# Fitting a nanobody to a bacterial antitoxin

How does a binder cover exposed hydrophobic side chains while accommodating the charges beside them? That is the problem at this largely helical site on the antitoxin component of a bacterial toxin-antitoxin system, where valines, isoleucines and a phenylalanine lie among lysines and acidic residues.

Target sequence: MNDVVLNKIQSIQRCVRRAREEFAADPDSFDKNFTRQDAAVLNILRACEQAIDLANHVIKTRKLGIPTSSGESFDLLAVEKVIDSELNAKLQKMVGFRNAIVHHYQRMDLEIVRSVIAVGLNDLIDLGDRVLAYMETPDG

Starting nanobody: EVQLVESGGGLVQPGRSLTLSCAASGFTSIIFASGWYRQAPGKQRELVAAINFGSTYYADSVKGRFTISRDNAKNSIYLQMNSLRPEDTALYYCAAIELTRLRLYWGQGTQVTVSS

Modelled complex:
Amino acid sequence: MNDVVLNKIQSIQRCVRRAREEFAADPDSFDKNFTRQDAAVLNILRACEQAIDLANHVIKTRKLGIPTSSGESFDLLAVEKVIDSELNAKLQKMVGFRNAIVHHYQRMDLEIVRSVIAVGLNDLIDLGDRVLAYMETPDG
Amino acid sequence: EVQLVESGGGLVQPGRSLTLSCAASGFTSIIFASGWYRQAPGKQRELVAAINFGSTYYADSVKGRFTISRDNAKNSIYLQMNSLRPEDTALYYCAAIELTRLRLYWGQGTQVTVSS
């Protein structure tokens, strides 16, 4: 049963929706609303963490290897064709964001957050869709 | 050493079209997304359009009229602006966003003036 996979996918979707909602609520004043900025960033980070956890779950369940980093988890999914090379490259950049923001959040230009919300969050949704399709096929 | 150079701005009549270009150099293939921002006199700078591979974003004020695209061979991004209105008058900036170091790179800007 794929209840763990479905729960992680739903968590990603919820976090993506929450990040988008914080921006959409008042886009003209987002740069002055630190509470909404913090909420958006927190949900982006949680979505990234759930995406990494989803990848690691698939790797473990299907015995696809032993990753040594979050980026390697997505590399393993790409080798196994769970995701294509384009999605892998996009997810590597989202992992880079997650890693960098831990150390640099207070100095970050807000326009980086806007860009992630604008064109980055669908990559996490796409991962969920690809994993779901992959898990519905029998082990080969 | 990252450089972004915009071109294609100018004076045009309402209802006409312009294509803005942004040539990029000095990148190491770490750019997450590219985009166009604009700043009208007395206003804050706003994101107009962004692109990350096939994923695109458009501000509501330009949706259906503007199209962002990317030519990887020329390392360039474009903004096709159709049905231009006086309120589109602004200094337009090309921007590139790198997530690994949380860096944001800006061009110098190109002026677009829409006036009858």

Residues are numbered sequentially along each chain, not by an antibody scheme. Each candidate edits the template, meaning the best nanobody so far. All structures and outcomes here are computed predictions about the interface, not measurements.

## 1. T100->S

T100, in the binder's CDR3 loop, only grazes target G96 and A100. What should T100->S do to target engagement?

Prediction: Probably stronger engagement.

Serine keeps the hydroxyl, drops a methyl group and grazes the same residues, so the contacts do not explain the gain. S100 enters the template.

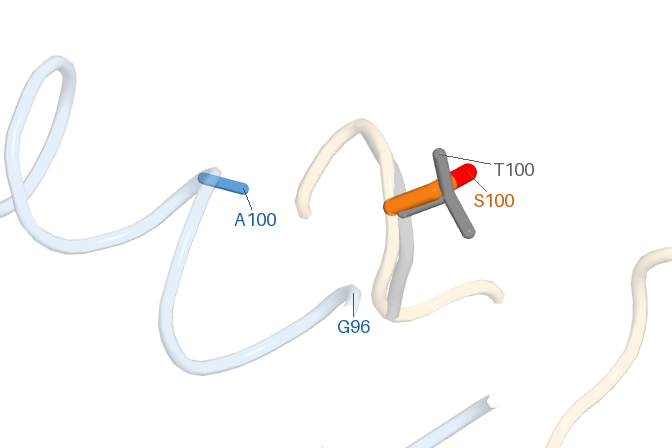
T100->S beside target G96 and A100, with the old side chain gray, the new one orange and target residues blue. Here and below, any dashes link polar atoms that lie close in one sampled model; some don't hold up in repeat predictions, and the text doesn't count them.

## 2. F53->G and Y57->W

In CDR2, F53 rests against target E86, A89 and K90, and Y57 against target A118. Is the candidate with F53->G and Y57->W predicted to be the better binder?

Prediction: Yes, predicted better.

G53 makes little contact, and W57 still meets target A118. Binder I30 and N52 gain contacts with target K93, and binder A50 with target V119, while binder I97 leaves target S115. Glycine may let the loop resettle, or tryptophan may cover more surface, but their effects cannot be separated. Both carry forward.

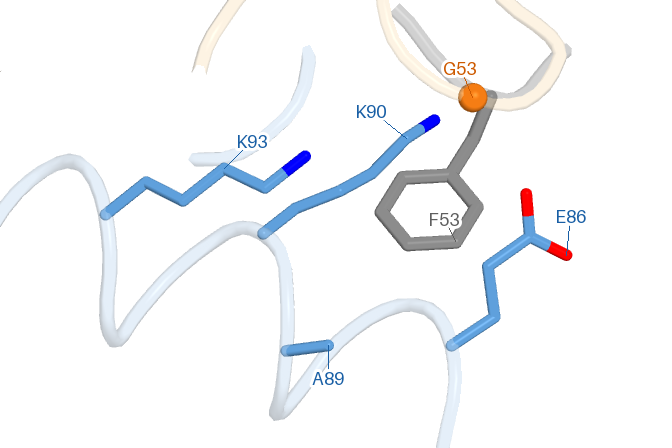
F53->G with target E86, A89, K90 and K93.

## 3. L99->K

L99 in CDR3 nestles against target K93, F97 and V116. Is L99->K a gain, a loss or a wash?

Prediction: A large loss.

No reliable binding arrangement emerges. Lysine probably pays for putting a positive charge among hydrophobic groups and beside another lysine. The template keeps L99.

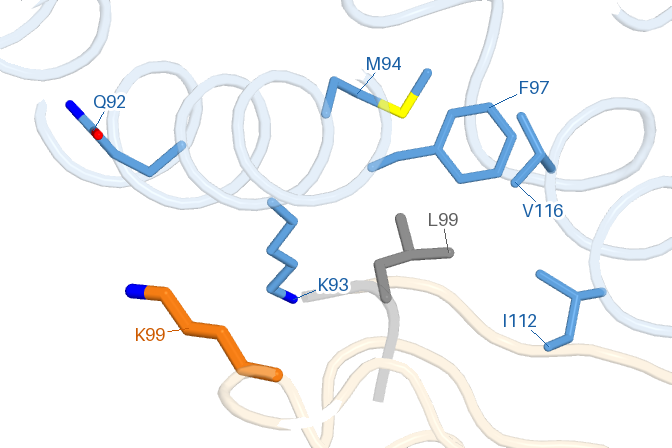
L99->K overlaid on the template's pose, near target K93, F97 and V116.

## 4. L99->Y

If we replace that same leucine, beside target K93, F97 and V116, with tyrosine, should the binder improve?

Prediction: No, expect a steep decline.

Y99 touches target M94, F97, I112 and V116 and hydrogen-bonds to S115 and the V116 backbone. However, binder F32 loses target S115 and V116, and binder I30 loses target K93. The ring seems to gain contacts by displacing its neighbors. L99 stays.

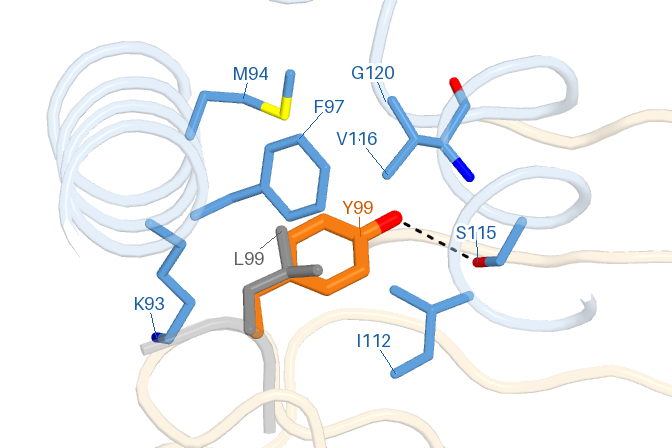
L99->Y among target M94, F97, I112, S115 and V116.

## 5. F32->L and S55->Q

F32 in CDR1 touches target K93, S115, V116, V119 and G120, and its backbone hydrogen-bonds to K93. Binder S55, in CDR2, hydrogen-bonds to target K90. Are F32->L and S55->Q together harmful or helpful?

Prediction: Very harmful, apparently.

The nanobody cannot be placed with confidence. Losing the broad ring or lengthening the polar side chain could be responsible. Neither edit is kept.

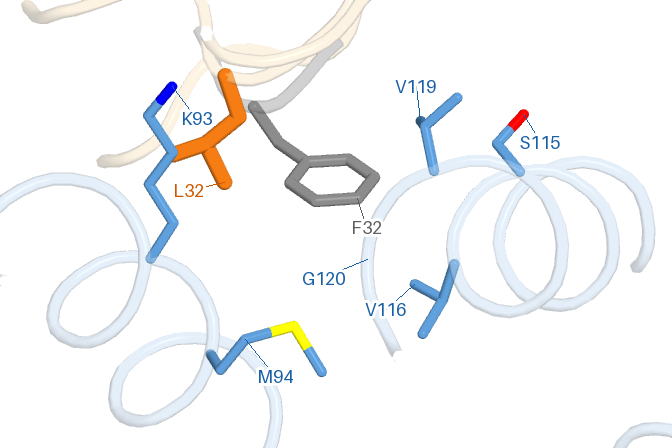
F32->L overlaid on the template's pose, near target K93, V116 and V119.

## 6. N52->Y

N52 in CDR2 lies against target V119, hydrogen-bonding to its backbone and to target K93. Does N52->Y improve predicted binding?

Prediction: No, it makes it much worse.

The modelled complex becomes uncertain. A bulky ring probably cannot reproduce the small amide's hydrogen bonds. N52 stays.

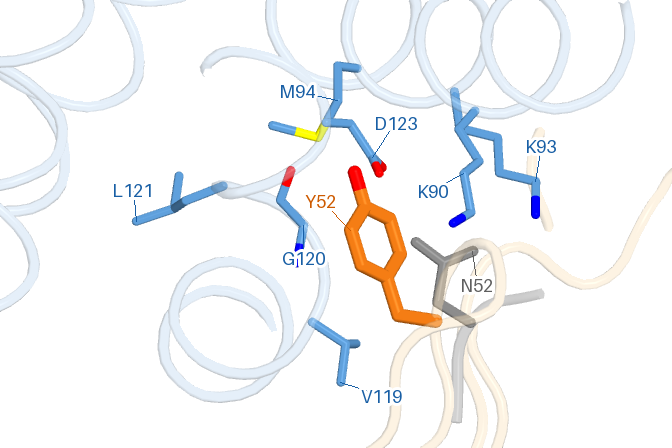
N52->Y overlaid on the template's pose, near target K93, V119 and D123.

## 7. N52->L

Leucine is closer in size to the asparagine that bridges target K93 and V119. What should N52->L do to engagement?

Prediction: Probably far weaker engagement.

Again, no dependable pose appears. Since a similar size is not enough, the amide's hydrogen bonding likely matters. The template is unchanged.

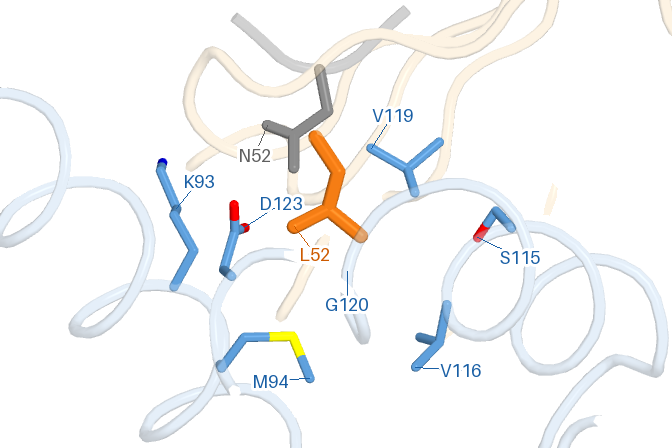
N52->L with target K93, V119, G120 and D123.

## 8. F32->Y

Binder F32 spans target K93, S115, V116, V119 and G120. Is the F32->Y candidate, with its added hydroxyl, predicted to bind better?

Prediction: Yes, predicted better.

Y32 keeps the backbone hydrogen bond to target K93 but packs against only K93 and V116. Binder L99 loses target V116, and binder L102 loses target I112. A more polar ring may suit this spot, though the contacts do not explain the gain. Y32 joins the template.

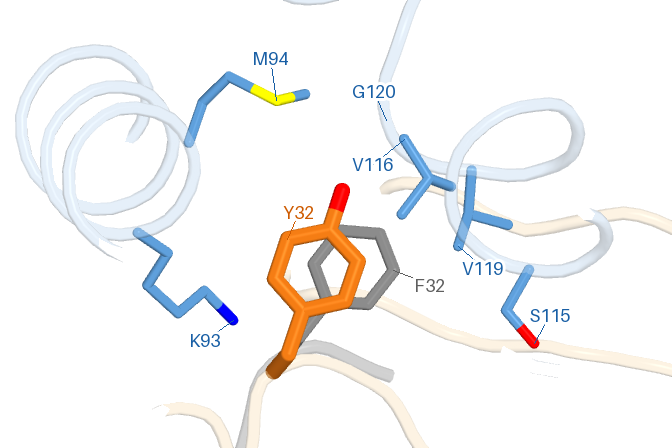
F32->Y with target K93, S115, V116 and V119.

## 9. N52->L and I97->A

Binder N52 links target K93 and V119, while I97 in CDR3 touches target I112. Is N52->L with I97->A a gain, a loss or a wash?

Prediction: A large loss.

No convincing complex forms. N52->L does similar damage alone, so the effect of trimming I97 remains unknown. Both edits are dropped.

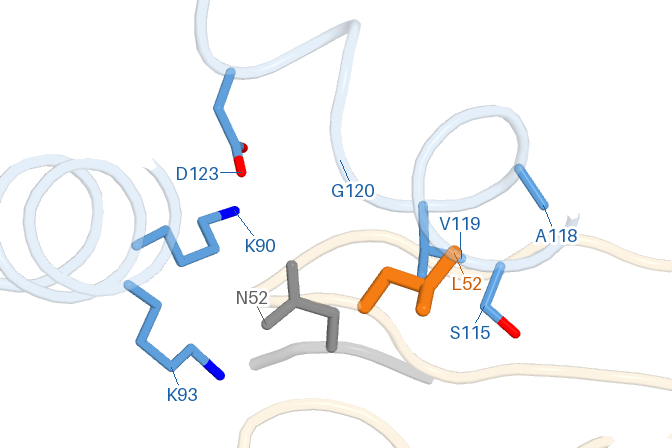
N52->L overlaid on the template's pose, near target K93, A118 and V119.

## 10. A33->Y

A33 in CDR1 just brushes target V119. If we introduce A33->Y, should the binder improve?

Prediction: No, expect no meaningful change.

Y33 covers target S115, V116, V119 and G120. Binder S100 settles against target G96, while binder L102 loses target H104. The cost of fitting the ring may offset its added packing. A33 stays.

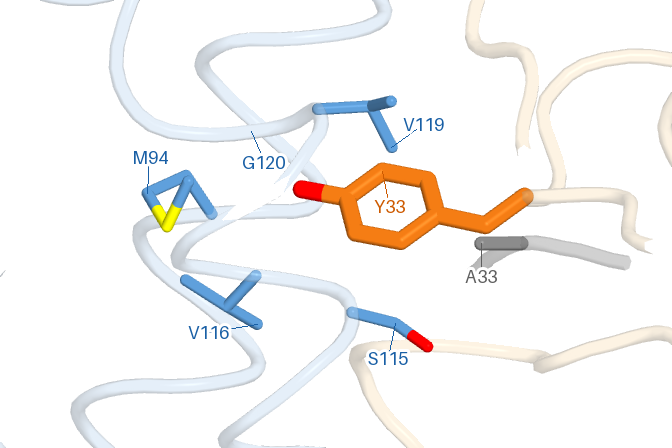
A33->Y with target S115, V116, V119 and G120.

## 11. S55->R

Binder S55 hydrogen-bonds to target K90. Is S55->R harmful or helpful?

Prediction: Neither, apparently.

Arginine trades that bond for contact with target N122, and binder S100 closes on target G96. The serine's bond seems replaceable, but the template retains S55.

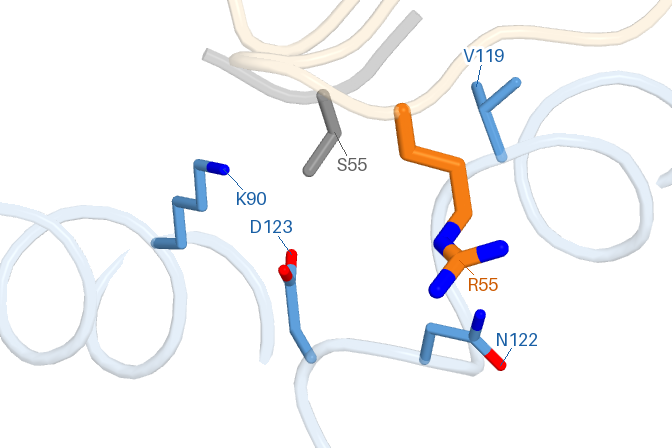
S55->R with target K90, V119, N122 and D123.

## 12. L102->V

L102 in CDR3 sits against target F97, A100, I101, H104 and M108. Does L102->V improve predicted binding?

Prediction: No, it is roughly neutral.

Valine exchanges target I101 for I112 and keeps the rest. Binder S55 gains target V119, and binder L47 loses target R114. This patch seems to accept either branched hydrophobic residue. L102 stays.

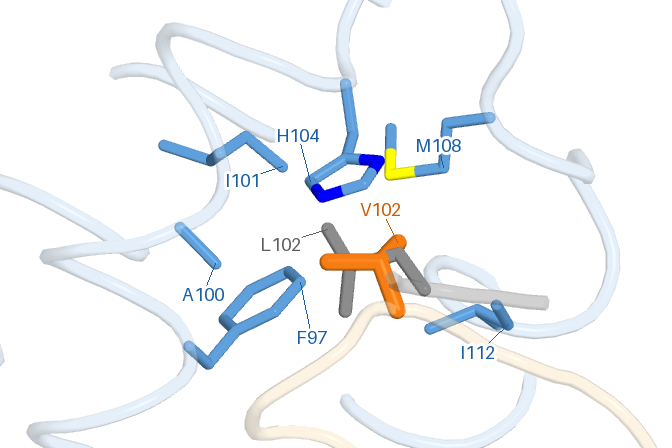
L102->V among target F97, A100, I101, H104, M108 and I112.

## 13. L99->M

Binder L99 now touches target K93, G96 and F97. What should L99->M do to engagement?

Prediction: Probably weaker engagement.

Methionine retains only target G96, although binder L102 regains target I112. Hydrophobicity alone seems insufficient: leucine's compact, branched shape probably fits better than a long chain or a ring. L99 remains.

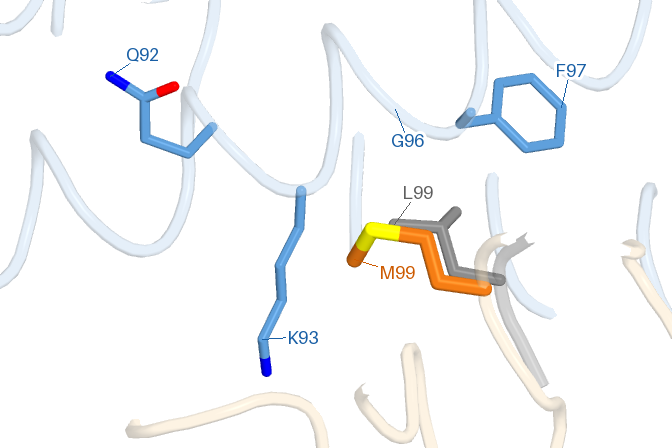
L99->M with target Q92, K93, G96 and F97.

## 14. Y32->T and A50->I

Binder Y32 contacts target K93 and V116, and A50 in CDR2 meets target V119. Is the candidate with Y32->T and A50->I predicted to be the better binder?

Prediction: No, predicted far worse.

T32 touches target K93 without the backbone hydrogen bond, and I50 reaches target S115 and V119. Among other shifts, binder N52 loses its bond to target V119, and binder L99 moves from target K93 to V116. The missing ring, crowding by isoleucine or both could be responsible. Neither edit is kept.

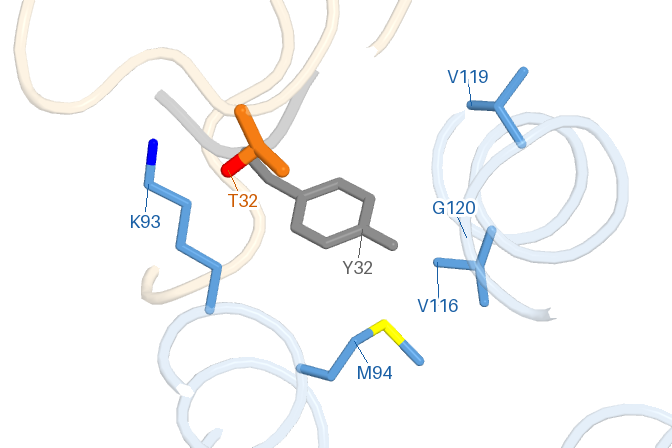
Y32->T with target K93, M94, V116 and V119.

## 15. I31->Q

I31 in CDR1 makes only glancing contact with target K93. Is I31->Q a gain, a loss or a wash?

Prediction: A loss.

Glutamine is equally peripheral, while binder L99 and S100 gain packing with target V116 and G96, respectively. These contacts do not account for the decline. I31 stays.

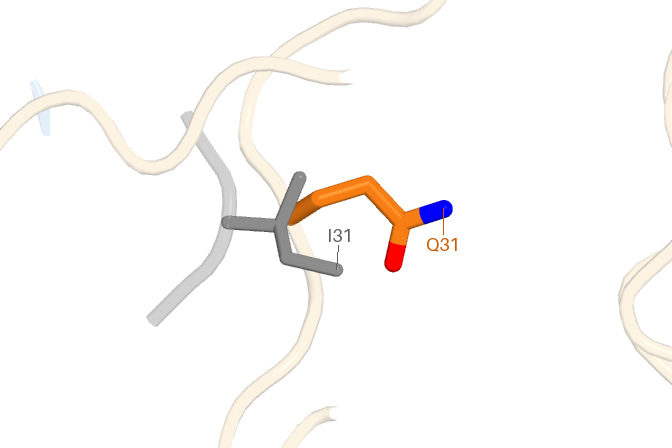
I31->Q, with no target residue close enough to draw.

## The final design

The best design is candidate 8, carrying F32->Y, F53->G, Y57->W and T100->S. It is predicted to bind far better than the start, and its modelled interface is confident.

Final sequence: EVQLVESGGGLVQPGRSLTLSCAASGFTSIIYASGWYRQAPGKQRELVAAINGGSTWYADSVKGRFTISRDNAKNSIYLQMNSLRPEDTALYYCAAIELSRLRLYWGQGTQVTVSS

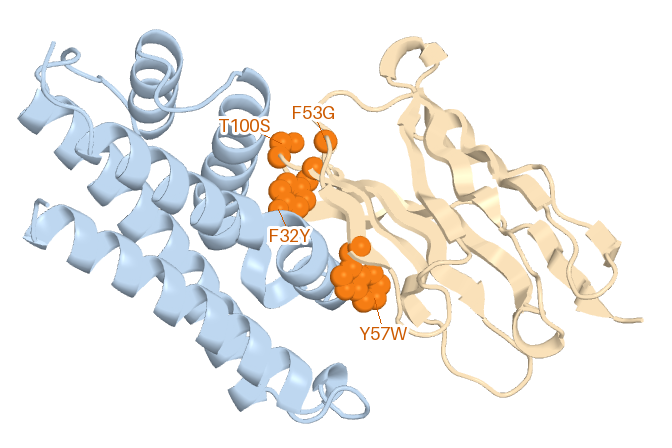
The final complex, with the target pale blue, the binder pale orange and side chains that differ from the start as orange spheres.

## What this target wants

The predictions favor an interface organized around target K93, F97, V116 and V119. The binder does best with a small hydrogen-bonding amide at 52, leucine at 99 and apparently an aromatic ring at 32, preferably tyrosine. Leucine or valine at 102 covers the adjoining hydrophobic patch. Binder Y37 and L104 contact target E111, though neither is varied here.

Serine at binder position 100 and the G53/W57 pair are also favored, while extra bulk at 33 or 55 brings no predicted benefit. The edits to avoid are tyrosine or leucine at 52, glutamine at 31, and lysine, tyrosine or methionine at 99.